An isoleucine in the last strand of small ribosomal subunit protein uS10, from the Parcubacteria group, offers a binder both a hydrophobic side chain to lean on and a backbone to pair with. This protein is our target, and the binder is a nanobody whose three CDR loops all reach that residue.

The target sequence is: MAKETKSQKKKQDEKSKSDYTPRIRIKIKSYDYRVIDETLKEIISAVSRSGAKVVGPIFLPTVKRKYTVLRSSFVHKNSQDQFEKRIHNRLVDIMDFNHQTLEILRSLNLPAGVDVEIKM

The starting nanobody is: QVQLQESGGGLVQAGGSLRLSCAASERTYNFAAMGWFRQGPGKEREFAAAISMIFPRTYYADSVKGRFTISRDNDKNTVYLQMNSLKPDDTAVYYCAASREAGRRLYGKEDEYDYWGQGTQVTVSS

The isoleucine is target Ile118, and numbering runs sequentially along each chain, with no antibody scheme applied. All structures and binding effects here are predicted by a model, and none is measured. Each design mutates the reference, meaning the best nanobody so far.

Problem: Binder Tyr29 in CDR1 grazes target Met120, while Arg100 in CDR3 shares a backbone hydrogen bond with it. What follows from p.Tyr29Phe with p.Arg100Met?

Solution: Predicted affinity holds about level, and the reference stays. Binder Met100 keeps the bond and also rests against target Met120, while Phe29 has no lasting contact. A backbone bond can plausibly tolerate a different side chain.

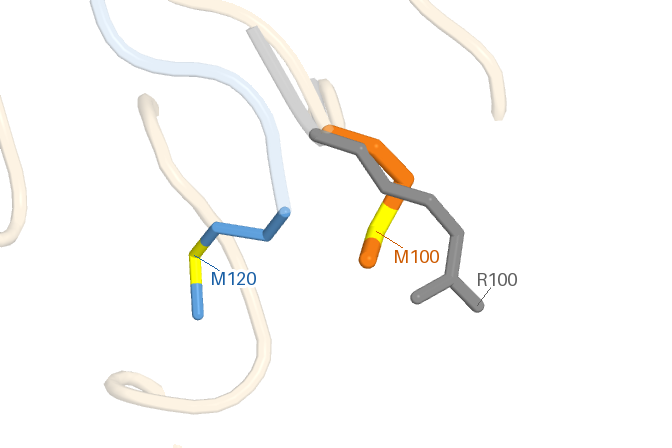
Binder p.Arg100Met is shown by target Met120, with the old side chain gray, the new one orange and the target blue. Only one of the repeated predictions is pictured each time, with dashes for its possible hydrogen bonds; the text goes by what most predictions agree on, which may be fewer bonds.

Problem: Binder Glu112 in CDR3 has no stable contact with the target. What does reversing its charge with p.Glu112Lys do?

Solution: Predicted affinity rises, and Lys112 enters the reference. The lysine makes no stable contact either, and binder Glu101 loses its salt bridge to target Lys119. The contacts do not explain the gain.

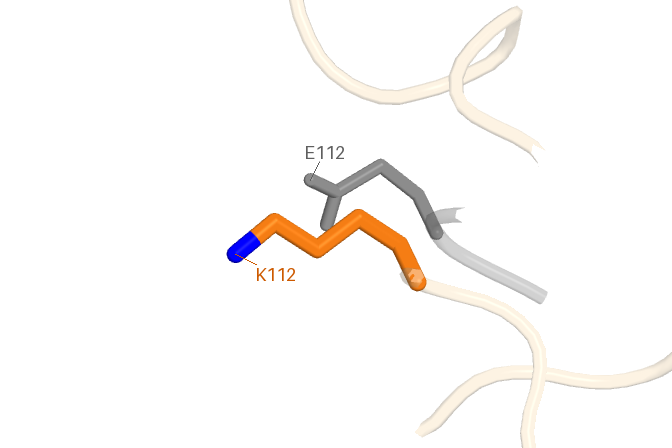
Binder p.Glu112Lys is shown, with no target residue near enough to draw.

Problem: Binder Phe55 in CDR2 sits in a hydrophobic pocket of target Ile26, Ile43, Leu105, Leu110, Val116 and Ile118. How does p.Phe55Tyr, which adds a hydroxyl, fare?

Solution: This design is less likely to bind, by the model, and is dropped. Tyr55 hydrogen-bonds to the backbone of target Val116 but leaves Ile26, Ile43 and Leu105, and binder Arg57 loses its bond to target Val114. Satisfying the polar hydroxyl probably draws the ring away from its oily partners.

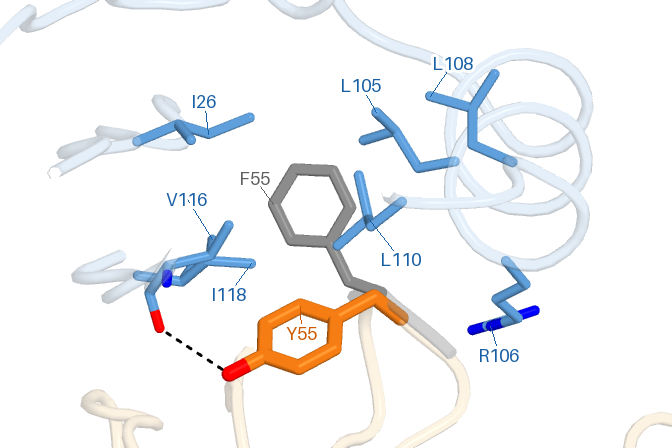
Binder p.Phe55Tyr appears among target Ile26, Leu105, Leu110, Val116 and Ile118.

Problem: Binder Ala32 in CDR1 lies against target Ile118 and Met120, and Gly103 in CDR3 skims target Val116 and Glu117. What happens with p.Ala32Met and p.Gly103Arg?

Solution: Predicted affinity falls sharply, so neither is kept. The model cannot place this nanobody reliably. Long side chains may crowd the target strand where small residues fit, though either mutation could be responsible.

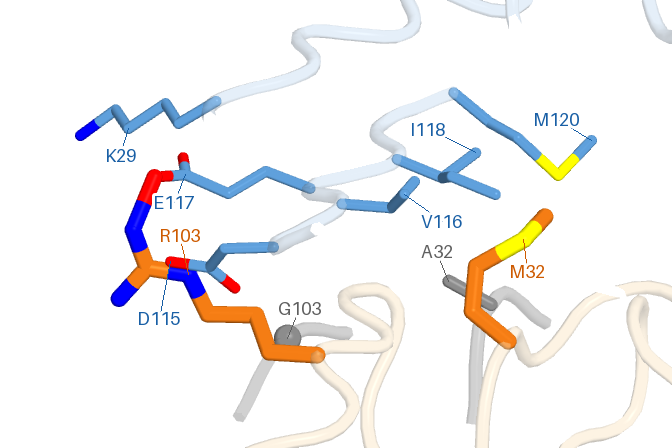
Binder p.Gly103Arg and p.Ala32Met are shown near target Val116, Glu117, Ile118 and Met120.

Problem: Binder Phe55 occupies the pocket, and Glu101 in CDR3 leans on target Lys119. What do you expect of p.Phe55Leu with p.Glu101Gln?

Solution: By the model, the pair is more likely to bind, and both join the reference. Leu55 keeps the pocket contacts except target Ile43, while Gln101 only brushes target Ile118 and Lys119. Binder Pro56 now meets target Leu110, and binder Arg104 and Arg105 form salt bridges with target Asp115. A smaller hydrophobic residue may let the loops settle better, but this design alone cannot divide the credit.

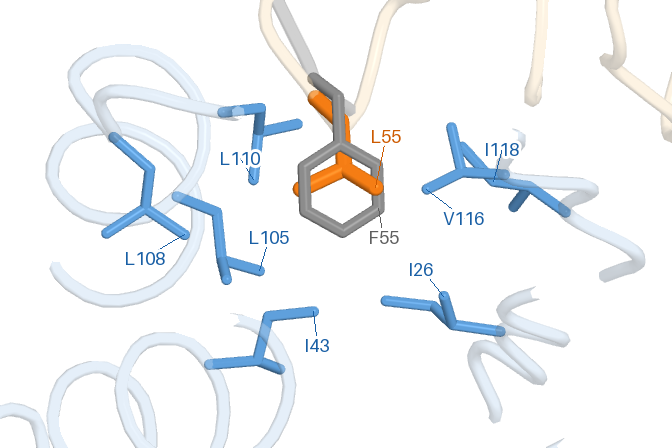
Binder p.Phe55Leu is drawn with target Ile26, Ile43, Leu105, Leu110, Val116 and Ile118.

Problem: Binder Glu110 in CDR3 has no regular partner on the target. What comes of removing its charge with p.Glu110Ala?

Solution: Predicted affinity hardly moves, and the reference stands. Ala110 also lacks a partner. Binder Arg105 loses its salt bridge to target Asp115 but escapes the like charge of target Lys29, changes that may offset each other.

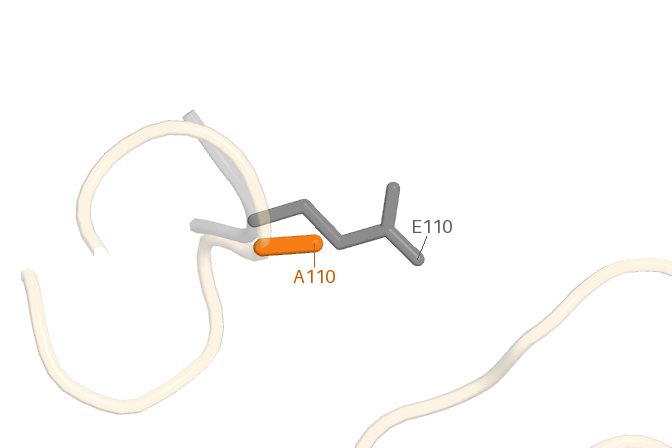
Binder p.Glu110Ala appears with no target residue in drawing range.

Problem: Binder Ile54 in CDR2 nestles against target Ile24, Ile118 and Met120, and Arg104 in CDR3 forms a salt bridge with target Asp115. Where do p.Ile54Trp and p.Arg104Ser lead?

Solution: The design is far less likely to bind, by the model, and is set aside. Trp54 reaches target Phe97, Thr101, Leu102 and Leu105 but gives up Ile118, and Ser104 offers target Asp115 only a hydrogen bond. Binder Leu55 also leaves target Ile26, and binder Ala102 stops pressing on target Ile118. The bulky ring may unseat the core, although the lost salt bridge could matter too.

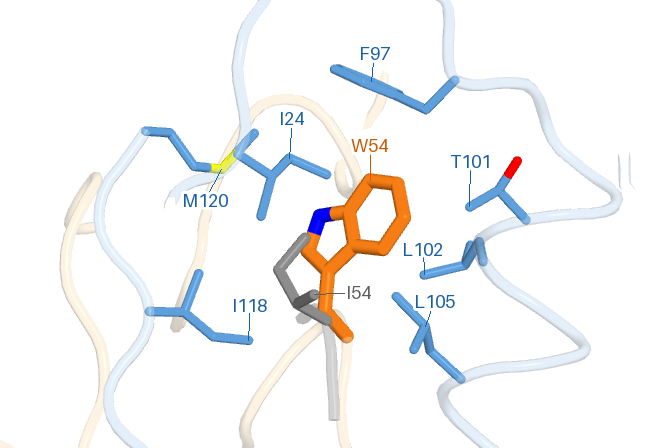
Binder p.Ile54Trp is shown among target Ile24, Phe97, Leu102, Leu105, Ile118 and Met120.

Problem: Binder Tyr29 now rests on target Leu102, and binder Ile54 on target Ile24, Ile118 and Met120. What is the effect of p.Tyr29Pro with p.Ile54Arg?

Solution: Predicted affinity falls steeply, leaving the reference unchanged. No dependable arrangement of the complex emerges. Burying a charge among hydrophobic residues is probably costly, and proline may distort CDR1, but the effects cannot be separated.

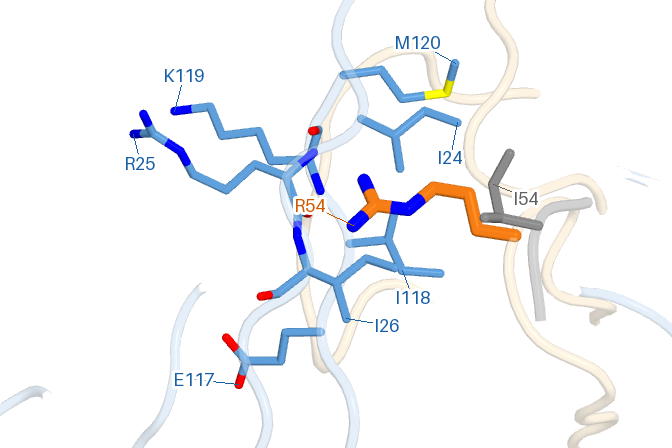
Binder p.Ile54Arg is laid onto the earlier design's pose, near target Ile24, Ile26, Ile118 and Met120.

Problem: Binder Gly103 skims target Val116 and Glu117, while Arg105 in CDR3 pairs with target Asp115 close to the like charge of target Lys29. How do p.Gly103Thr and p.Arg105Trp fare?

Solution: The model makes this design far less likely to bind, and it is discarded. Its placement is too uncertain to read contacts from. The loop may need glycine's small size, or it may tolerate an uncharged, bulky Trp105 poorly.

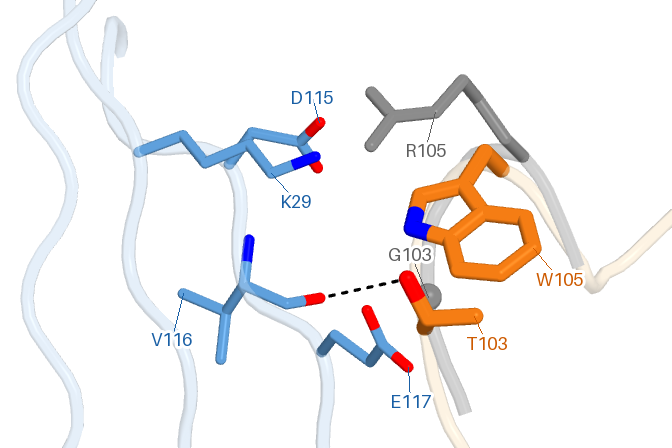
Binder p.Arg105Trp and p.Gly103Thr appear by target Lys29, Asp115, Val116 and Glu117.

Problem: Binder Thr28 in CDR1 makes no persistent target contact. What does the more hydrophobic p.Thr28Ile do?

Solution: Predicted affinity falls, so threonine stays. Ile28 finds no partner either, and binder framework residue Asn74 slips off target Arg106. An indirect shift is possible, but the contacts give no clear cause.

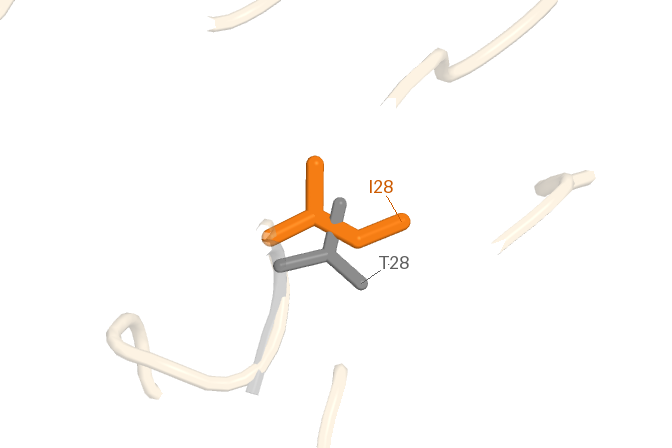
Binder p.Thr28Ile is shown with no target residue close enough to include.

Problem: Binder Tyr29 touches target Leu102, and binder Glu110 has no regular partner. What happens when p.Tyr29Val accompanies p.Glu110Ala?

Solution: Predicted affinity rises, and both mutations pass into the reference. Neither new residue holds a target contact, yet binder Ile54, Arg72 and Asn74 gain backbone-mediated hydrogen bonds with target Arg106, while binder Arg105 loses its salt bridge. Since p.Glu110Ala alone changes little, valine seems to make the difference, at least alongside Ala110, perhaps by letting the nanobody settle against the target helix.

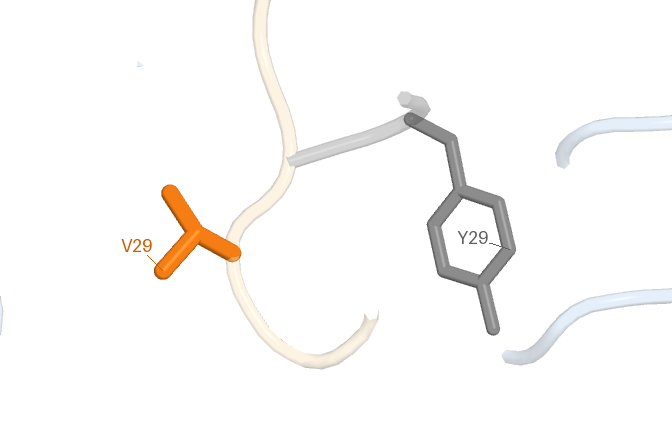
Binder p.Tyr29Val is shown with the old binder laid onto the new pose and no target residue near enough to draw.

Problem: Binder Leu55 contacts target Ile26, Leu105, Leu110, Val116 and Ile118, and binder Arg100 pairs backbones with target Met120. What follows from p.Leu55Gly with p.Arg100Asn?

Solution: A large fall in predicted affinity rules the pair out. The model finds no convincing way to seat this nanobody. Emptying the pocket is the likelier cause, since the backbone bond survives methionine at position 100, but asparagine is not tested alone.

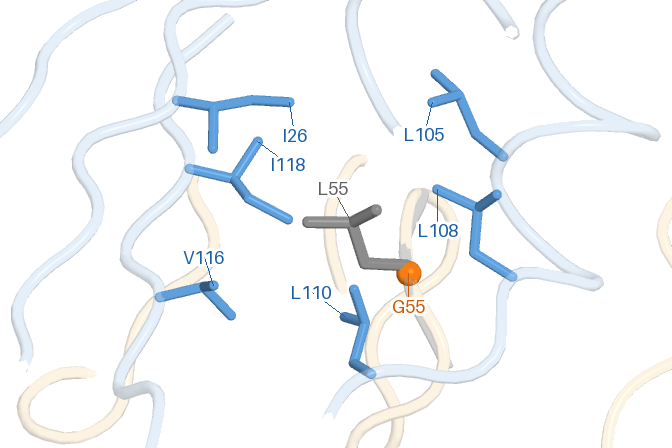
Binder p.Leu55Gly is laid onto the earlier design's pose among target Ile26, Leu105, Leu110, Val116 and Ile118.

Problem: Binder Ile54 touches target Ile24, Ile118 and Met120 and shares a backbone bond with target Arg106. What does trimming a carbon with p.Ile54Val do?

Solution: The design is about as likely to bind, by the model, and the reference keeps isoleucine. Val54 retains everything but target Met120, and binder Asn30 picks up target Phe97. A similar branched hydrophobic residue apparently does much the same job.

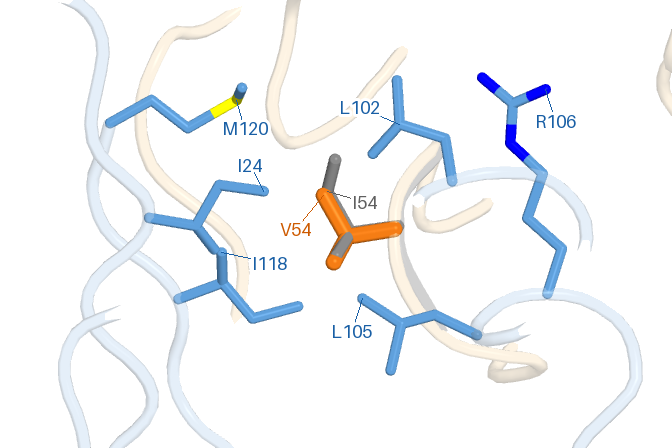
Binder p.Ile54Val is drawn near target Ile24, Arg106, Ile118 and Met120.

Problem: Binder Leu55 sits in the pocket without reaching target Ile43. What happens if p.Leu55Phe restores the ring?

Solution: Predicted affinity falls, and leucine remains. Phe55 reaches target Ile43 and binder Ile54 gains target Leu105, but binder Pro56 leaves target Leu110 and binder Arg72 loses its bond to target Arg106. This lone mutation shows the model's preference for leucine, possibly because the larger ring displaces its neighbours.

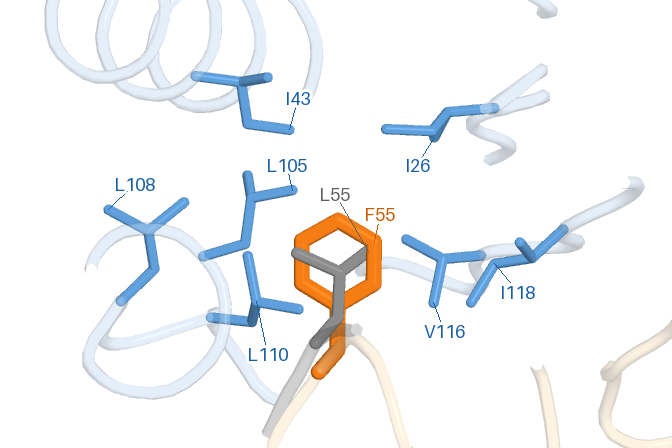
Binder p.Leu55Phe appears among target Ile26, Ile43, Leu105, Leu110, Val116 and Ile118.

Problem: Binder Leu55 holds the pocket, and binder Gln101 brushes target Ile118 and Lys119. How does p.Leu55Phe fare together with p.Gln101Glu?

Solution: By the model, the design is less likely to bind, and neither mutation is kept. Glu101 leans on target Lys119 without a salt bridge. The ring's gains and losses recur, and binder Met53 also loses its backbone bond to target Arg106. Glutamate apparently cannot make up for phenylalanine.

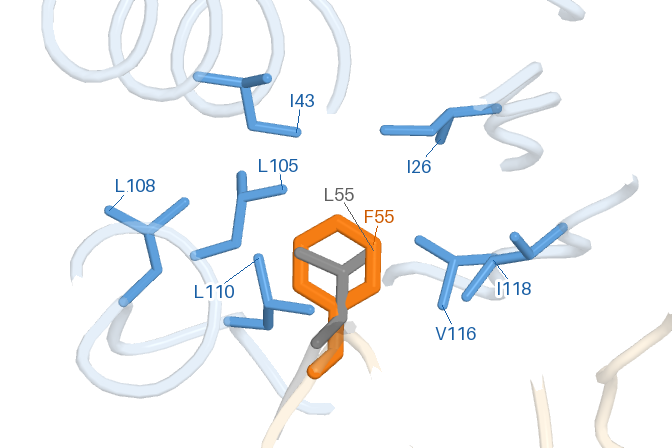
Binder p.Leu55Phe from this pair is shown with target Ile26, Ile43, Leu105, Leu110, Val116 and Ile118.

Problem: Binder Gln101 lightly touches target Ile118 and Lys119, while Tyr107 in CDR3 has no lasting target contact. What do you expect of p.Gln101Ser with p.Tyr107Gln?

Solution: Predicted affinity falls, and the reference holds. Ser101 rests on target Lys119, and binder Arg104 on target Asp115, so the contacts do not account for the loss. Tyr107 may support the loop's shape, though neither mutation is isolated.

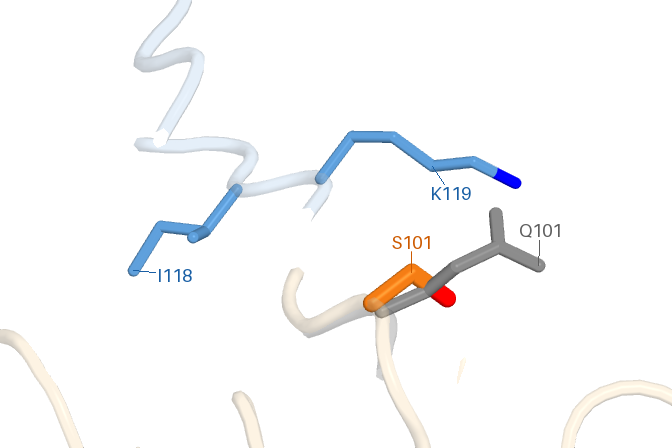
Binder p.Gln101Ser is shown beside target Ile118 and Lys119.

The best design overall carries p.Tyr29Val, p.Phe55Leu, p.Glu101Gln, p.Glu110Ala and p.Glu112Lys. Its predicted affinity is far above that of the start, and its interface is modelled with confidence.

Its sequence is: QVQLQESGGGLVQAGGSLRLSCAASERTVNFAAMGWFRQGPGKEREFAAAISMILPRTYYADSVKGRFTISRDNDKNTVYLQMNSLKPDDTAVYYCAASRQAGRRLYGKADKYDYWGQGTQVTVSS

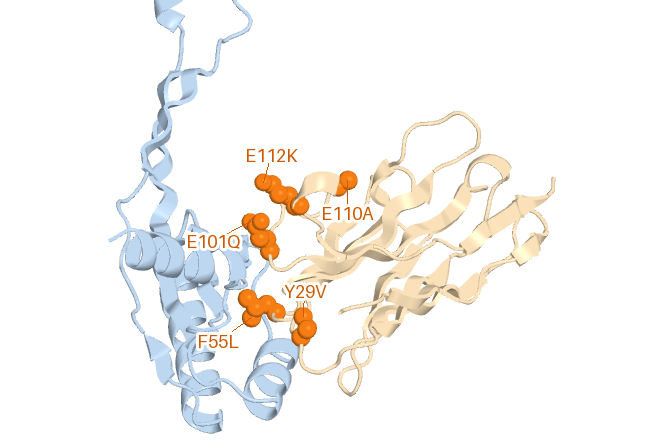
The whole final complex is shown with the target pale blue, the binder pale orange and side chains that differ from the start as orange spheres.

What, then, does this target want? The predictions favor medium-sized aliphatic residues in CDR2: isoleucine or valine at binder position 54 against target Ile24 and Ile118, and leucine at 55 in the pocket of target Ile26, Leu105, Leu110, Val116 and Ile118. Binder Ala32 adds cover over target Ile118 and Met120, as binder Pro56 and Arg57 do over target Leu110.

Around this core, they favor hydrogen bonds involving backbone. Binder Arg100 and Ala102 pair with target Met120 and Ile118, binder Arg57 reaches target Pro111 and Val114, and binder Met53, Ile54, Arg72 and Asn74 hold target Arg106. Away from direct contact, they prefer binder Thr28, Lys112 and, alongside Ala110, Val29.

The predictions disfavor phenylalanine and tyrosine at binder position 55. On the weaker evidence of paired mutations, they also discourage glycine there, bulk or charge at 54, and larger residues at 32 and 103. An added contact seems worth little here if it unseats the core.